Side-chain replacements in an antibody Fv against a Marinobacter DUF7673 protein

The target was the DUF7673 domain-containing protein from Marinobacter, possibly one domain of it (residues unprefixed): MAARLAAQRMFIETELPVIRQRGQAALFRLLPVALSDTGQSSVVARFLLGLYNGKRFPMDMTELRRLDRALLVDCLAVLEMDHQPEMEIHLYVENGGTLFEELADRFQ

The starting Fv, numbered sequentially along its heavy (H:) and light (L:) chains: VH: QVQLQESGPGLVKPSETLSLTCTVSGGSISGSRYYWTWIRQSPGKGLEWIGHIFNFRITLYNPSLKSRLTISIDTSKTQFSLKLSSVTAADTAIYYCVRATVRFYLDIWGQGTMVTVSS VL: DIQMTQSPSSLSASVGDRVTITCQASQDVYHRLNWYQQKPGKAPKLLIYDATKLHTGVPSRFSGSGSGTDFTFTISSLQPEDIATYFCQHSLGLPLAFGGGTKVEIK

The predicted pose of the binder on its target:
């Protein structure tokens, strides 16, 4: 019990900040891609919308196979950050609700 | 061919606001492919990232400067700008405007403009 | 924040020599490491992105290797026009950070 709590505190103090820093940077690499209209853009957009509202935007995980590796790694970094979120994914972005609803309009 | 050129006063008094403009020629600034970036270089601190702006929608600031910093974009003039308030001698540097890819590597740089903070 | 430690801070070499510069990140940056050349009085210029990929128009004597935390930049045969300061930069996290630079001179 005590050793588990000490290890959990160490994770929160040392690893979690790094996970959040990587995830936020990855989110800001993914957002411009999601906002463009290329082939990989739709996969990234559906991925981010799935985190925004999973019931409205269910994600077919096999679509991630269509991403180049750099985009896939960024998606994984965002997932790791969102596993213990400090806020909803759209709240990292100024006016993020508006931005994500504009993104959503492309998928009805 | 895309080119970037900095402009603004080379001398700024302490406690005042440093204001620079970058003019982008040979391409569009409103596309969804690039972050528009400010970097500075000083003898003491080397190269330092100031911030990014993407299509007036996303603005990212170095936390060390964020409280004094505004980056903005004017798509009609094909320009983006930097304002850094309450400057001190530590803000003396060469300021570069830079095009960054969405993967954050810095592929086109302006010539740089020297800004000195002095009485 | 991720710190970049670059070594050496300066070096001198003869034309034709192989030159090697190293860069170490304070945490894993995967392949997200870029190299820049800055000639005296000029702005930096991108040479290598994503650790190993040559930017368009960059001569093949320039190369990069490594991943994770340890990276190497190599000039296979130093030319007089390669006198410059070379910088690494990570692009994994924000803020972006640069190494302190390596000044390369001709003997």
């Amino acid at each position: 019990m005590a050793a588990r709590l000490a290890a959990q505190r160490m994770f929160i103090e040392t690893e979690l900040p790094v996970i959040r820093q990587r995830g936020q940077a990855a989110l800001f690499r993914l957002l411009p891609v999601a906002l463009s209209d290329t082939g990989q853009s739709s996969v990234v957009a559906r991925f981010l919308l799935g985190l925004y509202n999973g019931k409205r935007f269910p994600m077919d995980m096999t679509e991630l196979r269509r991403l180049d590796r750099a985009l896939l790694v960024d998606c994984l970094a965002v997932l790791e950050m969102d596993h213990q979120p400090e806020m909803e994914i759209h709240l990292y972005v100024e006016n993020g609700g508006t931005l994500f609803e504009e993104l959503a309009d492309r998928f009805q | 061919q895309v080119q970037l050129q900095e402009s603004g006063p080379g001398l700024v008094k302490p406690s005042e606001t440093l204001s620079l403009t970058c003019t982008v020629s040979g391409g569009s600034i409103s596309g969804s492919r690039y972050y528009w970036t400010w970097i500075r270089q000083s003898p003491g601190k080397g190269l330092e990232w100031i911030g990014h702006i993407f299509n007036f929608r996303i603005t990212l600031y170095n936390p060390s400067l964020k409280s004094r910093l505004t980056i903005s974009i004017d798509t009609s003039k094909t320009q983006f700008s930097l304002k850094l308030s309450s400057v001190t001698a530590a803000d003396t540097a060469i300021y570069y405007c830079v095009r960054a890819t969405v993967r954050f590597y810095l592929d086109i740089w302006g010539q740089g403009t020297m800004v000195t903070v002095s009485s | 924040d991720i710190q970049m430690t670059q070594s050496p801070s300066s070096l001198s070499a003869s034309v034709g020599d192989r030159v090697t510069i190293t860069c170490q990140a304070s945490q894993d940056v995967y392949h997200r490491l870029n190299w820049y050349q800055q000639k005296p009085g000029k702005a930096p210029k991108l040479l290598i992105y994503d650790a190993t990929k040559l930017h368009t128009g960059v001569p093949s004597r320039f190369s990069g290797s490594g991943s994770g935390t340890d990276f190497t930049f190599t000039i296979s045969s130093l030319q007089p026009e390669d006198i410059a300061t070379y910088f690494c930069q990570h692009s994994l996290g924000l803020p972006l950070a640069f190494g302190g630079g390596t000044k390369v001179e001709i003997k």

However plausible, all structures and binding effects here were computed rather than measured.

1. H:Y35->H / L:R32->L. H:Y35 hydrogen-bonded to the F28 backbone and lay against P32. L:R32 touched the like-charged R29, hydrogen-bonded to the A70 backbone and formed a salt bridge with D74. This variant was predicted to bind far more weakly than the reference, here the starting design. No reliable pose emerged, perhaps because two anchoring side chains had been removed together.

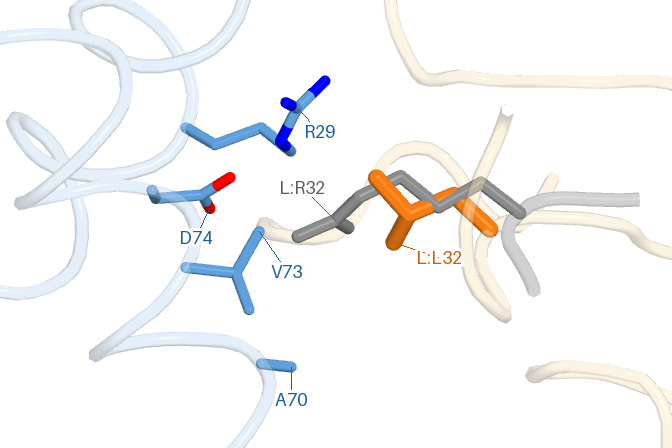
L:R32->L near R29, A70, V73 and D74, with the old side chain gray, the new one orange and target residues blue. The close-ups each come from a single predicted structure, whose polar contacts are dashed; the discussion ignores those that don't recur across predictions.

2. H:R103->E / L:Y30->E. H:R103, in CDR-H3, formed a salt bridge with D68, while L:Y30, in CDR-L1, grazed R22. The prediction was enhanced binding, and this variant became the reference. The glutamates only brushed R29 and R22, respectively, but added negative charge plausibly suited these arginines. Elsewhere, H:R33 gained a hydrogen bond to S36 and H:F54 reached L35.

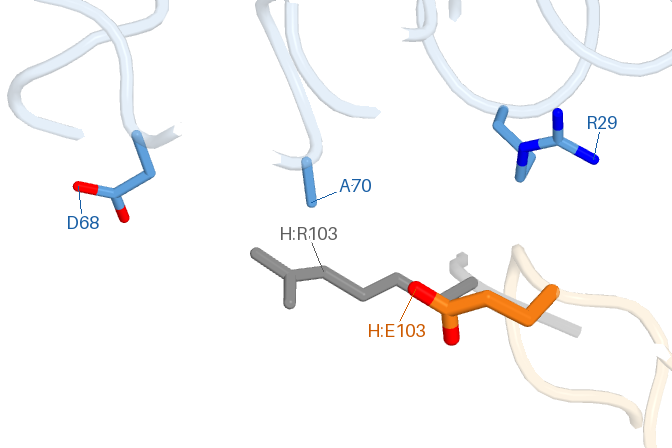
H:R103->E with R29, D68 and A70.

3. H:Y35->L / H:E103->W. The CDR-H1 tyrosine contacted F28 and P32, and the glutamate lightly touched R29. The change seemed to hurt predicted binding badly. The complex could not be modelled with confidence. Leucine lacked the flat ring that had covered P32, and tryptophan put bulk in place of charge, so either could have contributed.

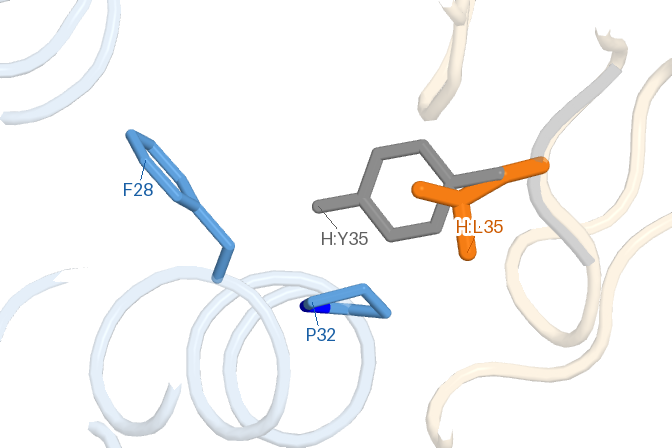
H:Y35->L, overlaid on the earlier design's pose, with F28 and P32.

4. H:Y35->M / H:L60->D. Both original residues contacted F28, the leucine from CDR-H2. In the model, this variant engaged the target far less strongly than the reference did. Its placement was uncertain. Flexible methionine probably substituted poorly for a ring, and aspartate would have brought a charge against a hydrophobic surface.

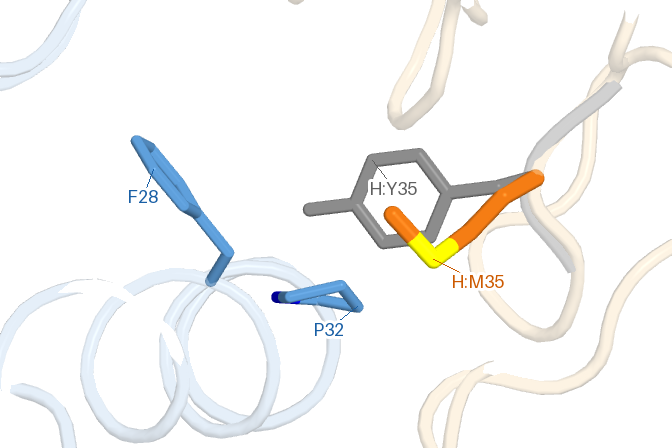
H:Y35->M, overlaid on the earlier design's pose, with F28 and P32.

5. H:Y35->R / H:R57->L / L:R32->K. H:Y35 met F28 and P32, H:R57 lay along L35 and L99 and paired with E102, and L:R32 rested against R29. Predicted affinity fell steeply. Without a dependable pose, the cause remained open, although a charge beside F28 and the removal of E102's partner were both plausible costs.

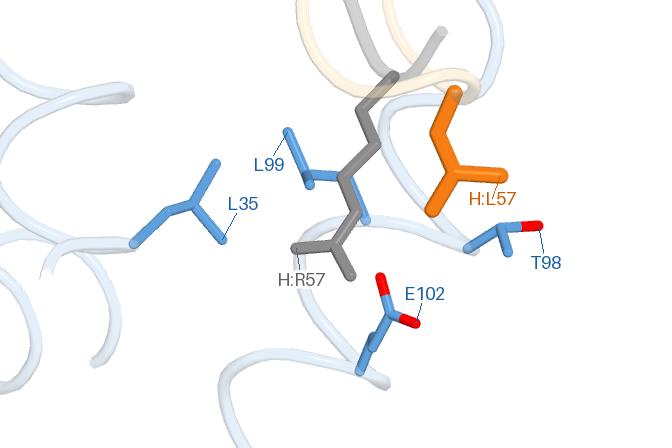
H:R57->L with L35, T98, L99 and E102.

6. H:R33->P / L:R32->L. H:R33 hydrogen-bonded to S36, and L:R32 leaned on R29. The computed hold on the target was looser. Both new residues kept only faint contact, and L:D28 lost its backbone hydrogen bond and salt bridge to R22. Proline could not donate a hydrogen bond, and leucine apparently lacked arginine's reach.

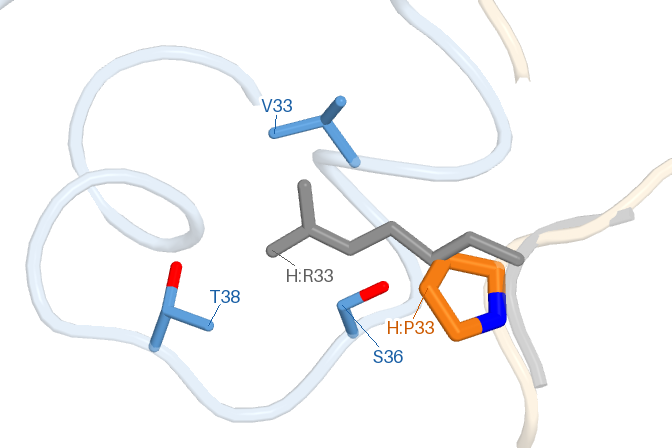
H:R33->P with V33, S36 and T38.

7. H:L60->M / H:F104->P / L:G93->Q. Both heavy-chain residues pressed against F28, while the CDR-L3 glycine skimmed Q21 and A25. The variant was predicted to be a far weaker binder than the reference. Methionine still met F28 and glutamine gained a hydrogen bond to Q21, but proline made no lasting contact. Losing the aromatic ring, or constraining CDR-H3, probably outweighed the new bond.

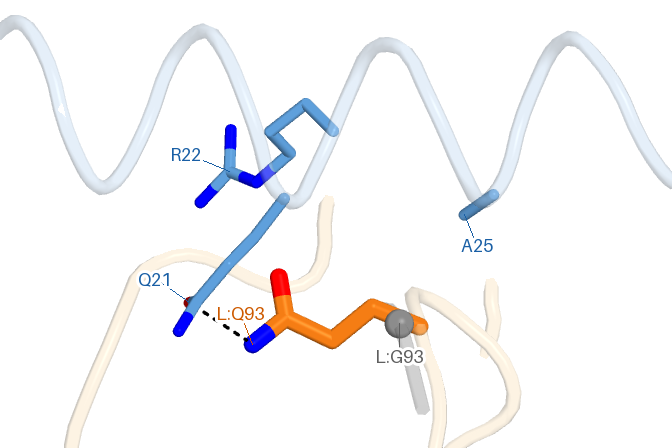
L:G93->Q with Q21, R22 and A25.

8. H:Y35->F / H:L60->I. Tyrosine bonded to the F28 backbone and covered P32, and leucine touched F28. The prediction was reduced binding. Phenylalanine kept P32 but, lacking the hydroxyl, lost the hydrogen bond, while isoleucine still touched F28. Unlike the earlier replacements of H:Y35, this one came with a defined pose, suggesting that a large aromatic ring mattered.

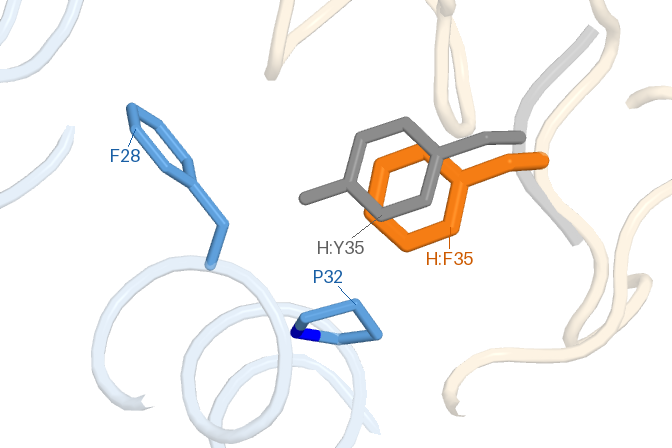
H:Y35->F with F28 and P32.

9. H:Y35->K / L:S91->T / L:G93->L. H:Y35 engaged F28 and P32, whereas L:S91 only brushed R29, and L:G93 lightly touched Q21 and A25. The change appeared to harm predicted binding severely. No convincing arrangement was found. Lysine on a hydrophobic patch was a likely cause, though the CDR-L3 replacements could not be cleared.

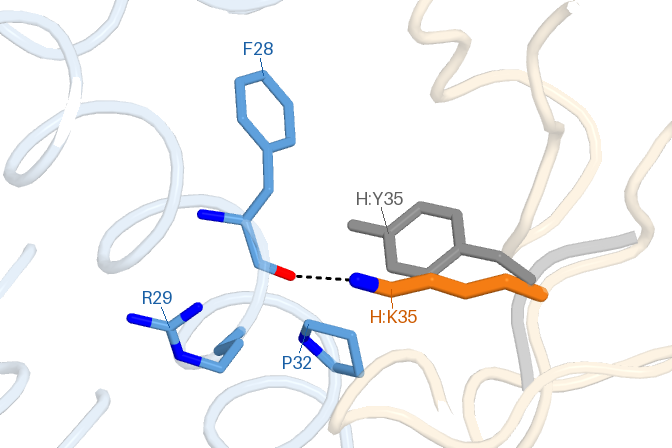
H:Y35->K with F28, R29 and P32.

10. H:G31->S / H:Y35->W / L:G93->V. H:G31 had no regular target contact, H:Y35 met the F28 backbone and P32, and L:G93 grazed Q21 and A25. This variant was modelled as engaging the target more strongly, and it became the reference. Tryptophan lay against F28 and P32, valine nestled among Q21, R22 and A25, and serine made no steady contact. H:E103 also settled against R29, and L:L94 formed a backbone hydrogen bond to Q21. Broader packing probably made up for the lost tyrosine hydrogen bond, though no single replacement could be credited.

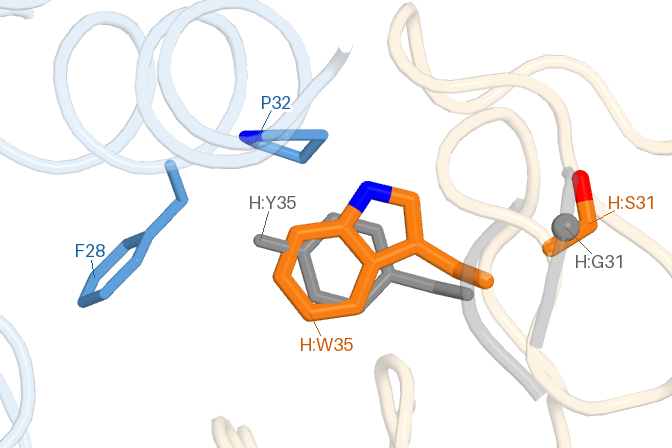
H:Y35->W and H:G31->S with F28 and P32.

11. H:R57->Y / H:L60->K / L:R32->H. H:R57 touched L99 and paired with E102, H:L60 met F28, and L:R32 touched R29 and paired with D74. Computed affinity dropped sharply. No pose could be trusted. Removing both salt-bridging arginines while placing a charge beside F28 offered several possible explanations.

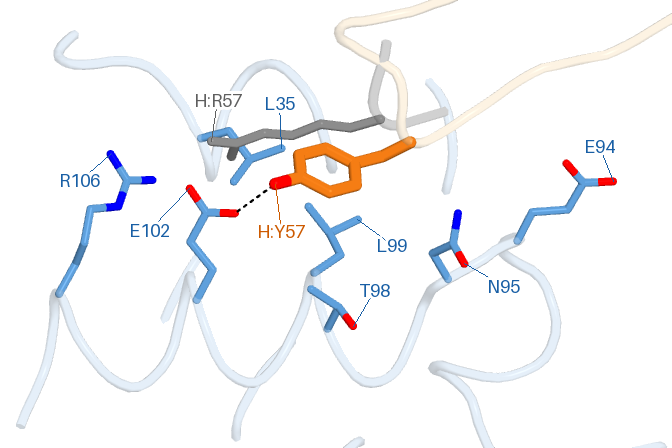
H:R57->Y with L35, E94, N95, T98, L99, E102 and R106.

12. H:F104->K / L:S91->R / L:V93->L. H:F104 lay against F28 and R29, L:S91 made a backbone hydrogen bond to R29, and L:V93 contacted Q21, R22 and A25. The predicted hold loosened. Lysine found no steady partner, arginine only grazed R29, and leucine lost A25. Reduced packing and two added positive charges near R29 were the likely costs.

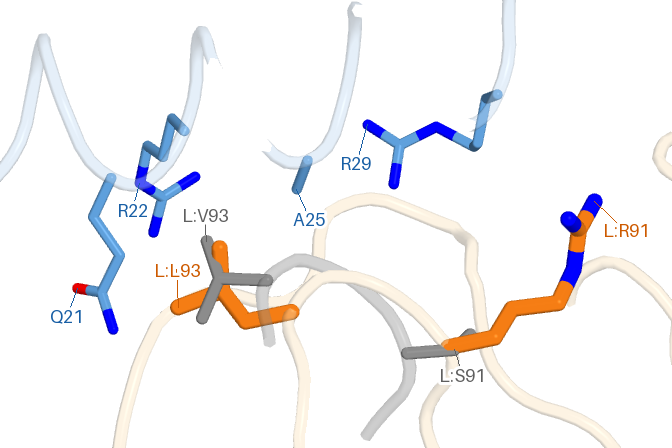
L:V93->L and L:S91->R with Q21, R22, A25 and R29.

13. H:F54->I / L:E30->L / L:R32->Y. H:F54 covered P32 and L35, L:E30 now formed a salt bridge with R22, and L:R32 touched R29 and paired with D74. The result was a far weaker predicted binder than the reference. Isoleucine kept only P32, leucine left the interface, and tyrosine kept only R29. Losing two salt bridges apparently outweighed any relief of repulsion between L:R32 and R29.

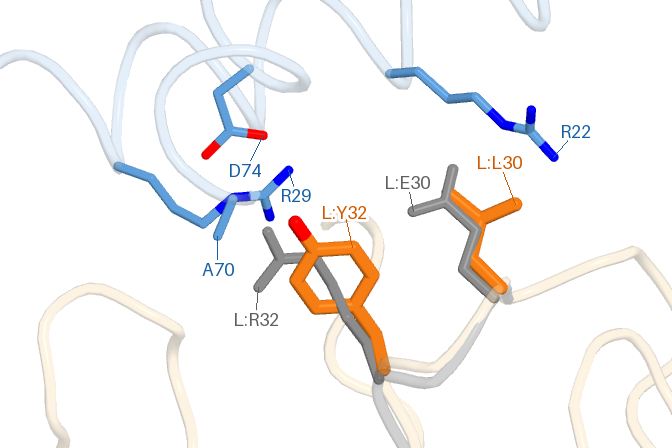
L:R32->Y and L:E30->L with R22, R29, A70 and D74.

14. H:F104->D / L:D28->N. H:F104 contacted F28 and R29, and L:D28 made a backbone hydrogen bond to R22. Binding was predicted to decline. Asparagine preserved that bond, but aspartate made no stable contact despite the nearby R29. Position H:104 seemed to need packing more than complementary charge, although removing the charge of L:D28 may also have counted.

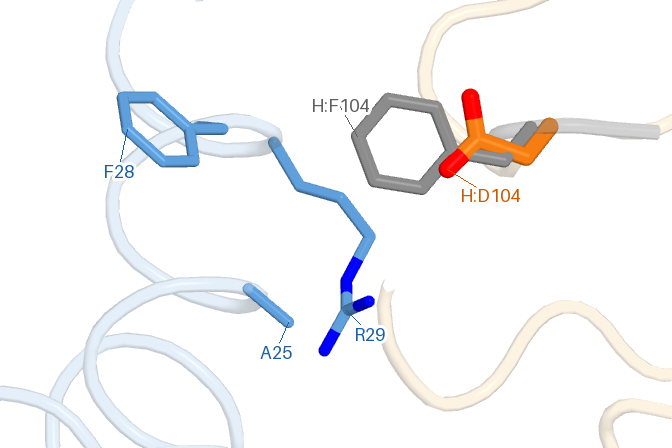
H:F104->D with A25, F28 and R29.

15. H:I58->L / H:L60->Y. H:I58 fitted against F28, L31 and L99, and H:L60 also touched F28. The change seemed to hurt greatly in the model. Leucine kept L31 but traded F28 and L99 for P32 and V93, while tyrosine stayed on F28. Both remained largely hydrophobic, so shape was the likely problem, perhaps also explaining the R29 contacts lost by H:E103 and L:S91.

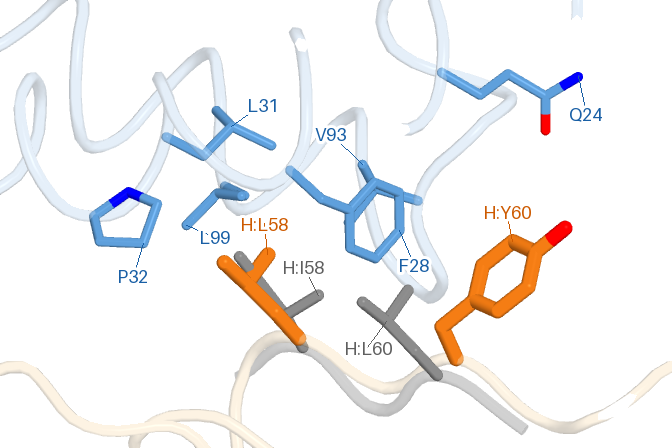
H:I58->L and H:L60->Y with Q24, F28, L31, P32, V93 and L99.

16. H:L60->W / L:L92->V. H:L60 touched F28, while L:L92 lay against R22 and made a backbone hydrogen bond to R29. The variant was computed to engage the target less strongly than the reference. Both new residues kept those contacts, but L:S91 and L:L94 lost their backbone hydrogen bonds to R29 and Q21. The altered side-chain sizes may have nudged CDR-L3 out of position.

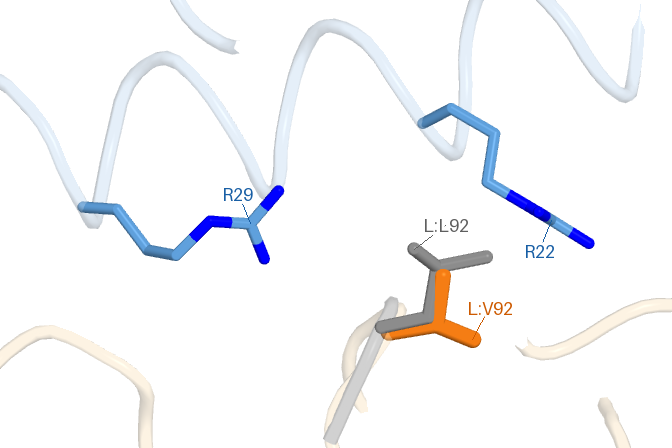
L:L92->V with R22 and R29.

17. H:V102->L / H:E103->P / L:L92->R. H:V102 met P32, H:E103 rested on R29, and L:L92 contacted R22 and R29. Predicted affinity fell a long way. The binding geometry was unresolved. Proline might have distorted CDR-H3, and arginine would have faced two like charges.

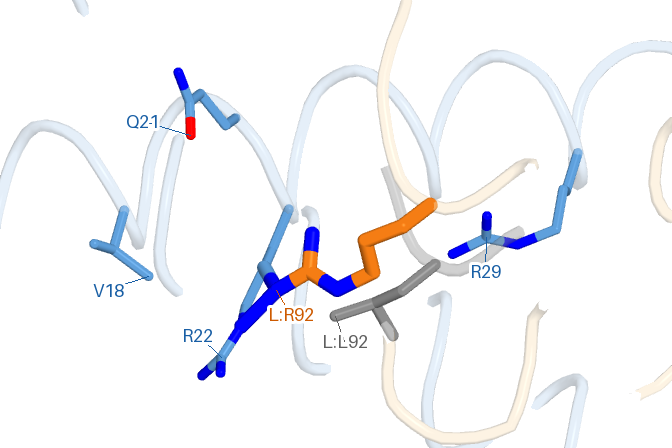
L:L92->R with V18, Q21, R22 and R29.

The best design was variant 10, predicted to bind far better than the start. It carried H:G31->S / H:Y35->W / H:R103->E / L:Y30->E / L:G93->V: VH: QVQLQESGPGLVKPSETLSLTCTVSGGSISSSRYWWTWIRQSPGKGLEWIGHIFNFRITLYNPSLKSRLTISIDTSKTQFSLKLSSVTAADTAIYYCVRATVEFYLDIWGQGTMVTVSS VL: DIQMTQSPSSLSASVGDRVTITCQASQDVEHRLNWYQQKPGKAPKLLIYDATKLHTGVPSRFSGSGSGTDFTFTISSLQPEDIATYFCQHSLVLPLAFGGGTKVEIK

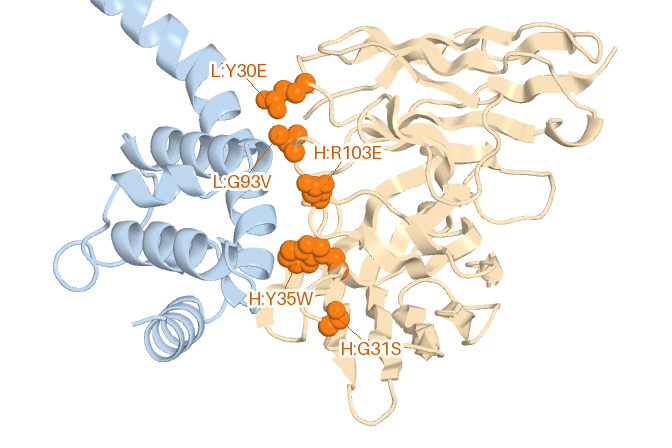
The final complex, with the target pale blue, the binder pale orange and side chains differing from the start as orange spheres.

The predictions favored close hydrophobic packing on the helical patch around F28, L31, P32 and L35. A large aromatic suited H:35, with tryptophan in the best design and tyrosine workable. Phenylalanines at H:54 and H:104, isoleucine at H:58, leucine at H:60 and valine at H:102 completed this surface.

Around the patch, they favored complementary charges: glutamates at L:30 and H:103 toward R22 and R29, and arginines at L:32 and H:57 toward D74 and E102. In CDR-L3, leucine at L:92 and compact valine at L:93 accompanied backbone hydrogen bonds to R29 and Q21.

They disfavored charges beside F28, non-aromatic residues at H:35 or H:104, prolines in CDR-H3, extra positive charge near R22 and R29, and loss of the salt-bridging arginines. Because every variant combined replacements, these preferences remained inferences from recurring patterns.